The target is a nucleotidyltransferase domain-containing protein from Geodermatophilaceae.

Target sequence: MISHGGAAEVESVLGRLTAWARQQPDVRALALVGSWARGAAHGASDVDVVLLTDSPERYVVDDDWPAEVGGERLLTTRRWGPLTERRFLLGTGLEVDFCVGPPAWASVDPLDPGTAAVVSAGMRSLHDPDGALATLAAAVAARRRLRRGSPGCST

Starting binder sequence: MNLLEFIEELLKFFKYKIDSEEYVKKVMKKLEELMELMEKSDDPEIKELKEEIEEAYEDMEKDPEEFKFFMIEVESVLEELEEYLKKNQ

This is the structural model for those sequences.
Amino acid sequence: MISHGGAAEVESVLGRLTAWARQQPDVRALALVGSWARGAAHGASDVDVVLLTDSPERYVVDDDWPAEVGGERLLTTRRWGPLTERRFLLGTGLEVDFCVGPPAWASVDPLDPGTAAVVSAGMRSLHDPDGALATLAAAVAARRRLRRGSPGCST
Amino acid sequence: MNLLEFIEELLKFFKYKIDSEEYVKKVMKKLEELMELMEKSDDPEIKELKEEIEEAYEDMEKDPEEFKFFMIEVESVLEELEEYLKKNQ
């Protein structure tokens, strides 16, 4: 049968990640992205988060911080443009994929196409003390209205 | 294979981790096949979603270092299209 604990487990993990991020002075934003953010996740879908920080190297080379959020084993580390993916297995069997990078990833002037793609697919702000994620979401939404809502050609 | 069946197969294929240049090439080819299938439709909604896939495909070509981010968008569009097709039987 469908696991009813999956979504509740993810919400518990997100709460822990949020509380942890608030305690990190160099963390400027934390966002949920991917299938869980858009309500399309199934079963053991990975939890995808973006961590924006003034000190990306701390989260890329230091292996001690994952234990603080329940991480038991590093699975992979891989770079994707300005972000570095750190994928961890939690004790529950759930995988969490941290894409770590500088605050500039969320810049709206200019807006990076990769950033716009991720936000357009769905983003839930978990920790946004400077309002950068809110500003980014508004910019992406405005861009989508211009591309989709243009009169004339559509009608 | 019809469009809905192809989308379901693509979503299963995309569950694998992006771990090689060869995987990326296979994804790009599958997206080309998808766009060819979508081209057969006159449905305005399918045409709009095809444009979104085309834009992501072009972005993947221009900036393969950010391939993961465009794949997140593609997956979202495929899920939207799958839901649309199931509703409009």

Every structure and every effect on binding described here is computed, not measured.

The first variant has aspartate in place of Glu52 and tryptophan in place of Lys68. Glu52 forms a salt bridge with target Arg148, while Lys68 lies against target Trp80 and Cys99 and pairs with Glu85 and Asp97. The binder's predicted hold is far weaker than that of the parent, the best design so far, which stays until a variant surpasses it. No reliable pose emerges. Lost charge pairing is a plausible cause, but the replacements cannot be judged separately.

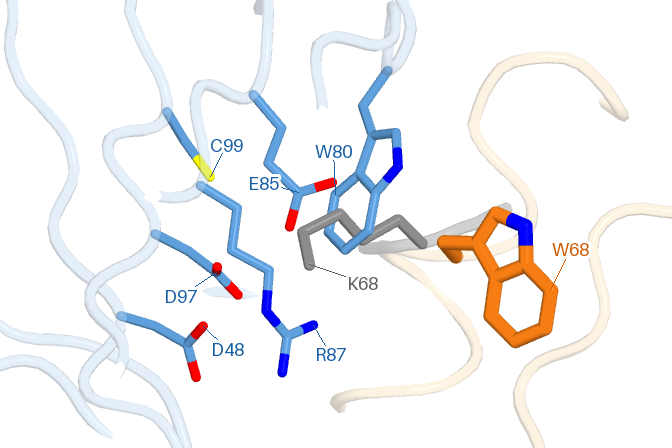
Tryptophan in place of Lys68 near target Trp80, Glu85 and Asp97, with the old side chain gray, the new one orange and target residues blue. The close-ups each come from a single predicted structure, whose polar contacts are dashed; the discussion ignores those that don't recur across predictions.

Glutamate in place of Asp19 lengthens a loop residue that only grazes target Arg78. Judged against the parent, the modelled hold is neither firmer nor looser. Glutamate also just brushes the arginine, so the extra reach apparently adds nothing.

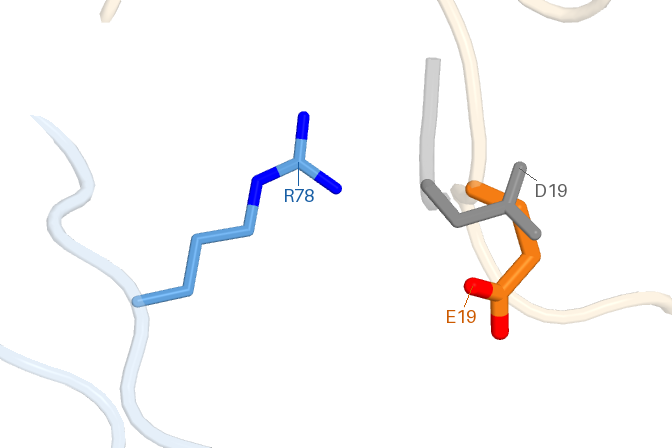
Glutamate in place of Asp19, with target Arg78.

Methionine in place of Phe70, in the binder's fourth helix, removes a ring that rests on target Pro113, Gly114 and Ala117. Predicted binding gets much worse, and no dependable pose is found. These small target residues probably offer a shallow surface that a flat ring covers better than a flexible chain.

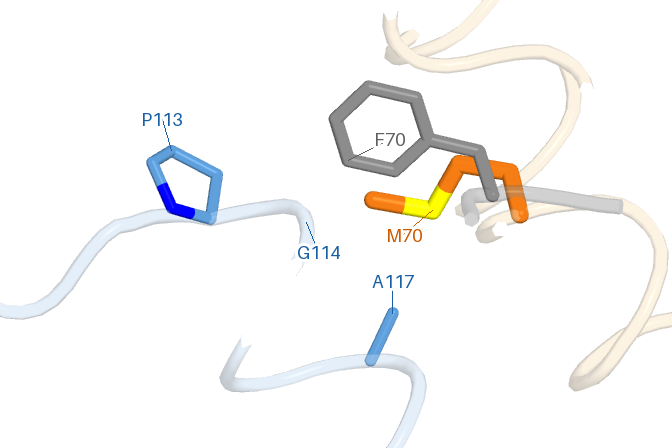
Methionine in place of Phe70, with target Pro113, Gly114 and Ala117.

Threonine in place of Ser76 adds a methyl group where the fourth helix meets target Arg38 and Ala121. By the model's reckoning, this is a weaker binder than the parent. Threonine keeps both contacts, but Arg38 trades its salt bridges with binder Glu75 and Glu79 for one with Glu80, and binder Glu66 leaves target Pro82. The added bulk may disturb a close fit.

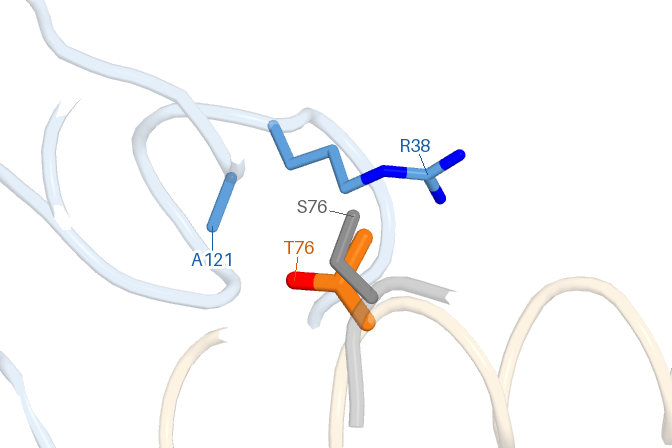
Threonine in place of Ser76, with target Arg38 and Ala121.

Tyrosine in place of Glu48, in the third helix, removes a salt bridge to target Arg148. In the prediction, the variant looks like neither a better nor a worse binder. The ring lies against the same arginine, suggesting that packing can substitute for charge here.

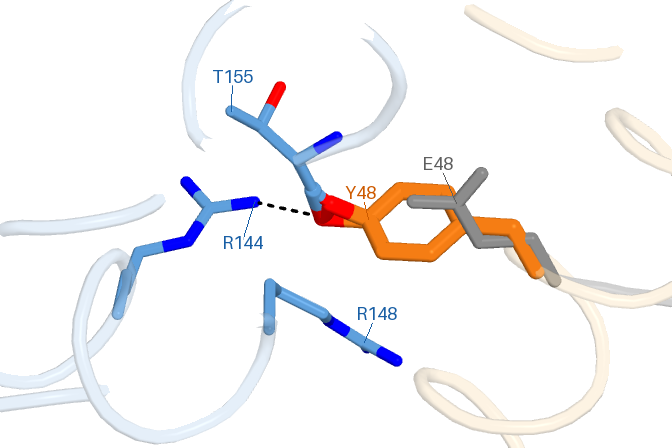
Tyrosine in place of Glu48, with target Arg144 and Arg148.

Tryptophan in place of Phe70 enlarges the ring over target Pro113, Gly114 and Ala117. The computed hold is much weaker. Tryptophan touches the same residues, but neighboring binder Phe69 loses target Gly114. Together with the methionine result, this suggests that the site needs phenylalanine's particular size and shape.

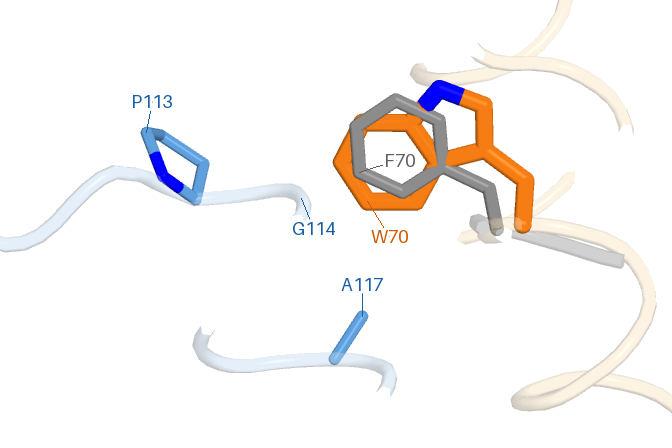
Tryptophan in place of Phe70, with target Pro113, Gly114 and Ala117.

Arginine in place of Glu73 reverses the charge of a fourth-helix residue resting on target Ala117. Against the parent, the predicted hold is far looser, with no trustworthy pose. The old contact does not explain so large a loss, though an arginine-rich target surface may disfavor added positive charge.

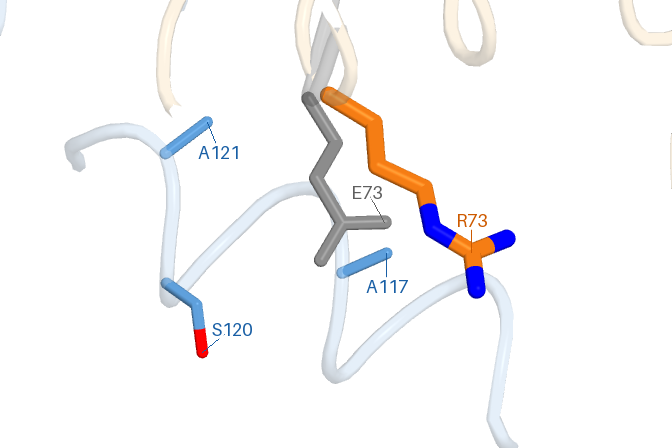
Arginine in place of Glu73, with target Ala117, Ser120 and Ala121.

Glutamine in place of Ser20, a loop residue with no lasting target contact, comes with alanine in place of Glu73, which touches target Ala117. Modelled binding gets worse. Gln20 hydrogen-bonds to target Arg78 and lies on Trp80, and Ala73 still meets Ala117. However, the pose shifts: binder Lys17, Glu52 and Glu55 lose salt bridges to target Asp46, Arg148 and Arg147, respectively. These losses seem to outweigh the gains, and either replacement could be responsible.

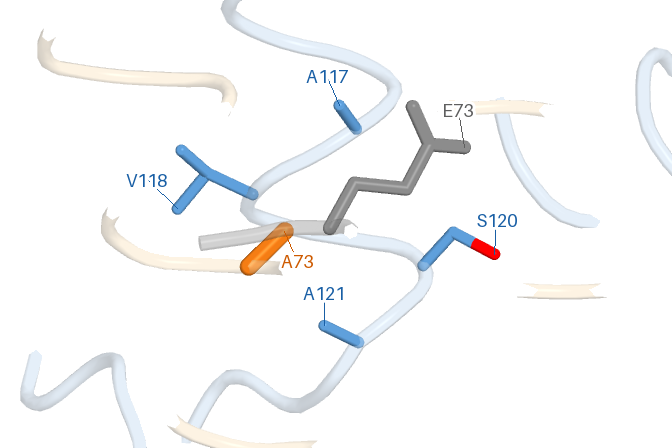
Alanine in place of Glu73, with target Ala117, Val118, Ser120 and Ala121.

Tyrosine in place of Asp19, which skims target Arg78, accompanies tryptophan in place of Glu75, which pairs with target Arg38. The model rates this a weaker binder than the parent. Tyr19 gains a backbone hydrogen bond to Arg78 and packs against target Trp80, whereas Trp75 scarcely reaches target Ser35 and Arg38. The missing salt bridge is a likely cost, although neither replacement is tested alone.

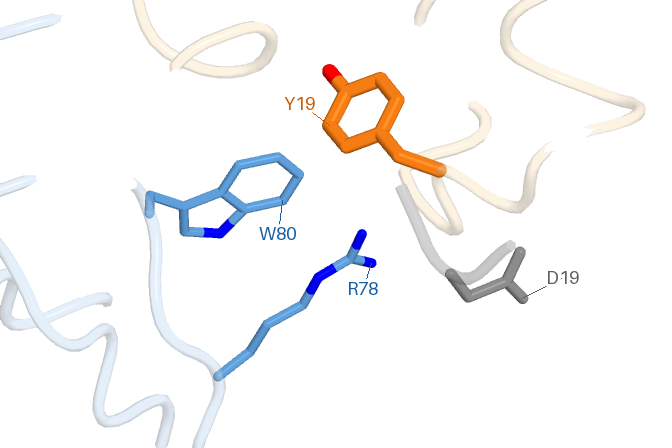
Tyrosine in place of Asp19, with target Arg78 and Trp80.

Glutamate in place of Ser76, beside target Arg38 and Ala121, is combined with aspartate in place of Glu80, which lightly touches target Arg148. The variant looks like a worse binder in the prediction. Glu76 keeps the serine's contacts, Asp80 makes no steady contact, and binder Glu75 loses Arg38. Threonine at 76 breaks the same bridge, which points to crowding, though Asp80 may contribute.

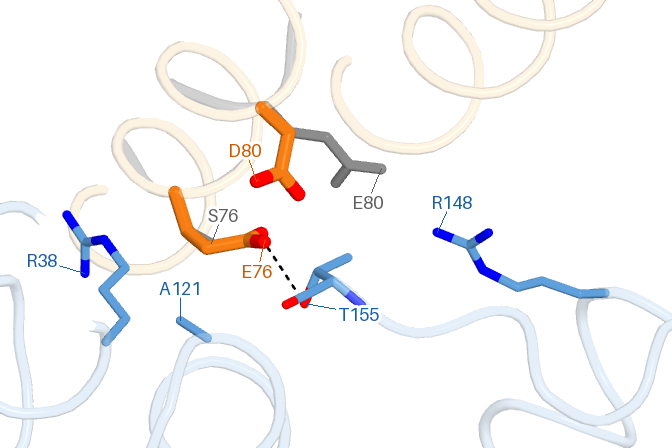
Glutamate in place of Ser76 and aspartate in place of Glu80, with target Arg38, Ala121 and Arg148.

Proline in place of Phe69, early in the fourth helix, removes a ring lodged among target Trp80, Leu83, Gly114 and Val118. The predicted hold is far weaker, and no credible pose remains. Proline probably leaves this hydrophobic site unfilled and may also distort the helix.

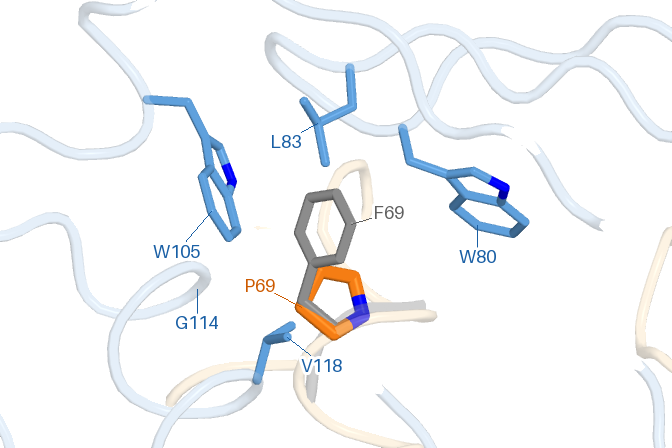
Proline in place of Phe69, with target Trp80, Leu83, Gly114 and Val118.

Methionine in place of Ile72 alters a fourth-helix residue that packs against target Val118. The modelled hold is firmer, and this variant becomes the parent. Methionine contacts target Val33 instead, suggesting that a longer, unbranched chain reaches hydrophobic surface on a strand that isoleucine misses.

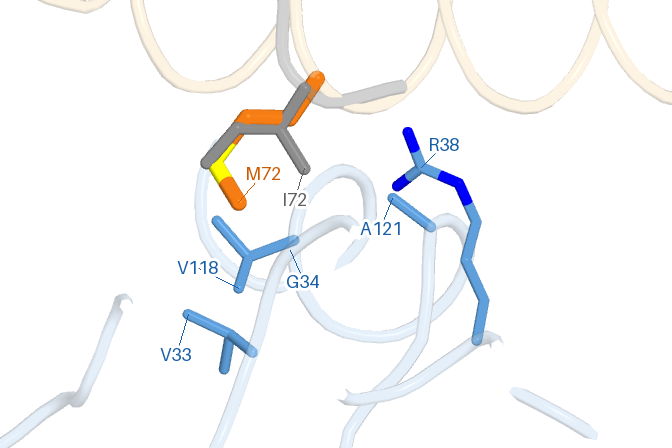
Methionine in place of Ile72, with target Val33 and Val118.

Glutamine in place of Asp63 neutralizes a loop residue with no stable target contact. Predicted binding gets better, and Gln63 joins Met72 in the parent. Glutamine packs on target Pro113. That contact may help, as may the removal of a negative charge near target Asp112.

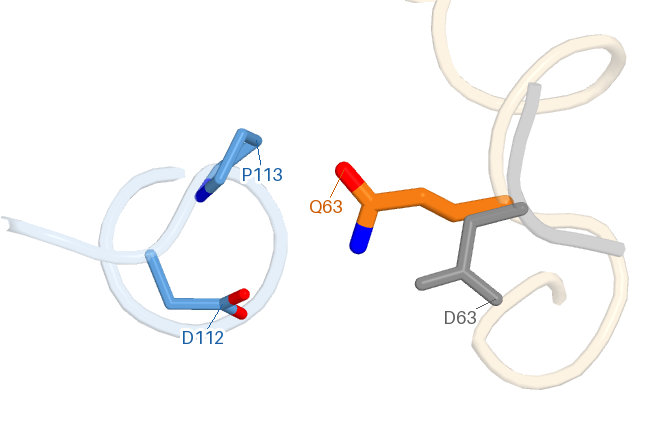
Glutamine in place of Asp63, with target Asp112 and Pro113.

Glycine in place of Glu65 and serine in place of Glu66 trim the loop before the fourth helix. Glu65 lies against target Gly81, joined by a hydrogen bond between their backbones, and Glu66 rests on target Pro82 near the like-charged Asp112. By the model's reckoning, this is a much weaker binder, with no convincing pose. Greater flexibility and reduced packing could both unsettle the loop, and their shares are unknown.

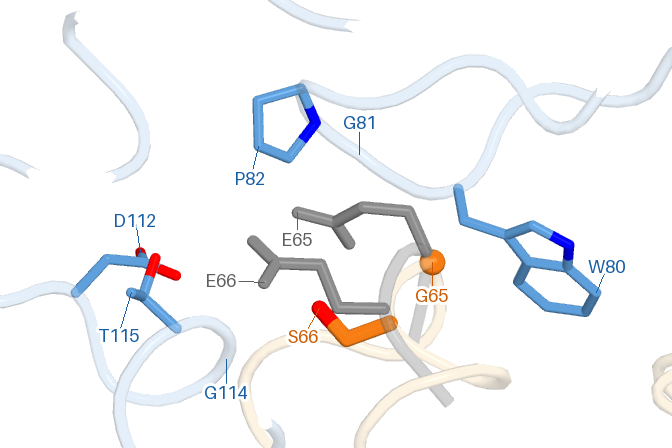
Glycine in place of Glu65 and serine in place of Glu66, laid onto the parent's pose, with target Gly81, Pro82 and Asp112.

Methionine in place of Glu48, which packs and pairs with target Arg148, comes with glutamine in place of Glu66, which sits on target Pro82 near Asp112. The variant looks like a better binder in the prediction, and both replacements enter the parent. Met48 keeps the packing on Arg148, Gln66 retains Pro82 and hydrogen-bonds to Asp112, and binder Phe69 gains target Cys99. Turning repulsion into a hydrogen bond is an attractive explanation, but the credit belongs to the pair.

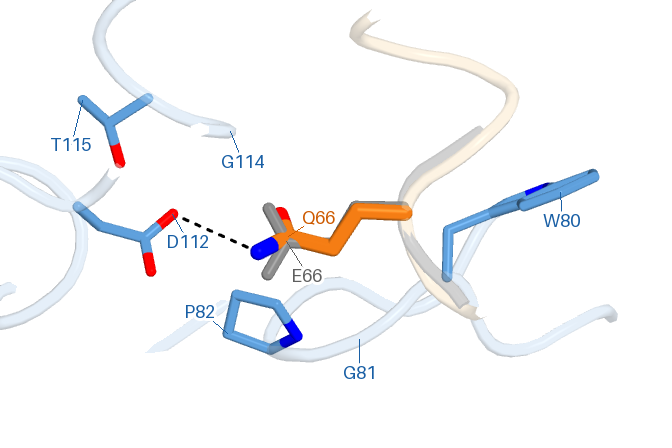
Glutamine in place of Glu66, with target Pro82 and Asp112.

Tyrosine in place of Glu52, a salt-bridge partner of target Arg148, accompanies proline in place of Gln66, which contacts target Pro82 and Asp112. The computed hold is much weaker. Tyr52 packs on target Arg144 and Arg148 and hydrogen-bonds to the latter, but Pro66 merely grazes target Trp80 and Gly81. Binder Glu65 loses its packing on Gly81, and Ile18 loses target Arg78 and Trp80. Proline may reshape the loop, though the lost charge at 52 could also matter.

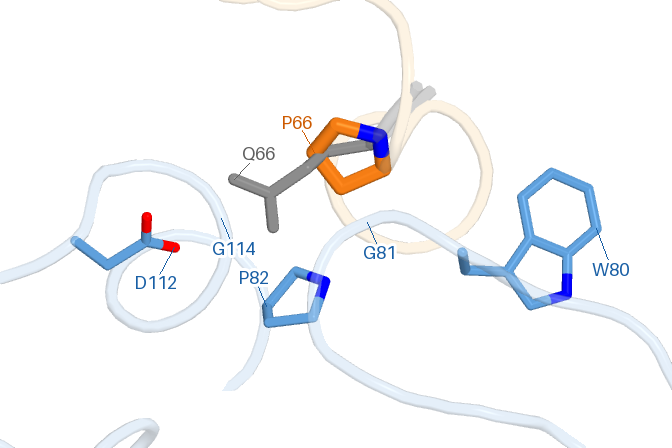
Proline in place of Gln66, with target Trp80, Gly81, Pro82 and Asp112.

Glutamate in place of Lys68 reverses a charge that lies on target Trp80, pairs with Asp97 and sits near Arg87. Judged against the parent, the predicted hold is looser. Glu68 keeps Trp80 and pairs with target Arg78 instead, while binder Lys17 loses its bridges to target Asp46 and Glu95. The target's acidic patch apparently favors a positive partner.

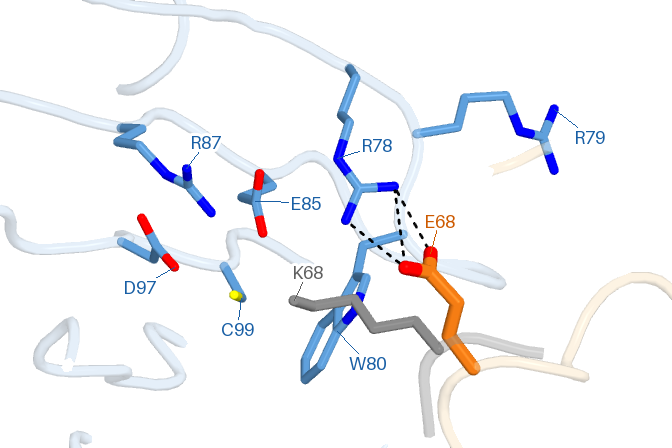
Glutamate in place of Lys68, with target Arg78, Trp80, Arg87 and Asp97.

The best design overall carries Met48, Gln63, Gln66 and Met72. Its modelled interface is confident, and it is predicted to bind far better than the starting design.

Final binder sequence: MNLLEFIEELLKFFKYKIDSEEYVKKVMKKLEELMELMEKSDDPEIKMLKEEIEEAYEDMEKQPEQFKFFMMEVESVLEELEEYLKKNQ

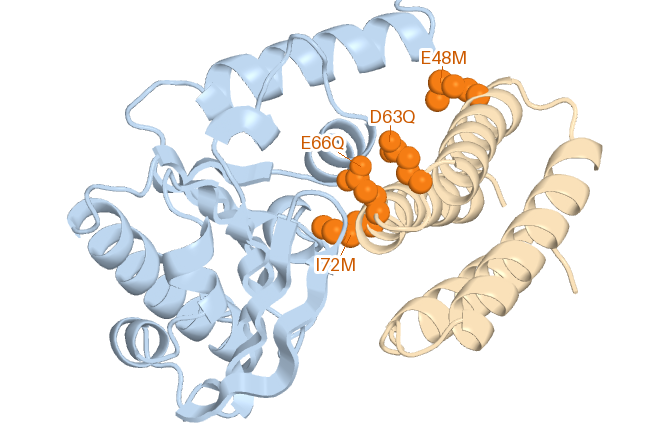
The final complex, with the target pale blue, the binder pale orange and the side chains that differ from the start as orange spheres.

The predictions favor a hydrophobic center on the binder's fourth helix: Phe69 among target Trp80, Leu83 and Val118, Phe70 over target Pro113, Gly114 and Ala117, and methionine at 72 reaching target Val33. In the preceding loop, they favor neutral glutamines at 63 and 66, near target Asp112, with Glu65 holding target Gly81.

Around that center, they favor complementary charges. Binder Lys17 and Lys68 meet target Asp46, Glu95 and Asp97, binder Glu75 and Glu79 meet target Arg38, and binder Glu52, Glu55 and Glu80 face the arginines from 143 to 148. Binder position 48 tolerates uncharged packing, and position 76 does best as a small serine.

The predictions disfavor methionine or tryptophan at binder position 70, proline at 69, added bulk at 76 and charge reversal at 68 or 73. On the less certain evidence of paired replacements, they also argue against trimming residues 65 and 66 or putting proline at 66.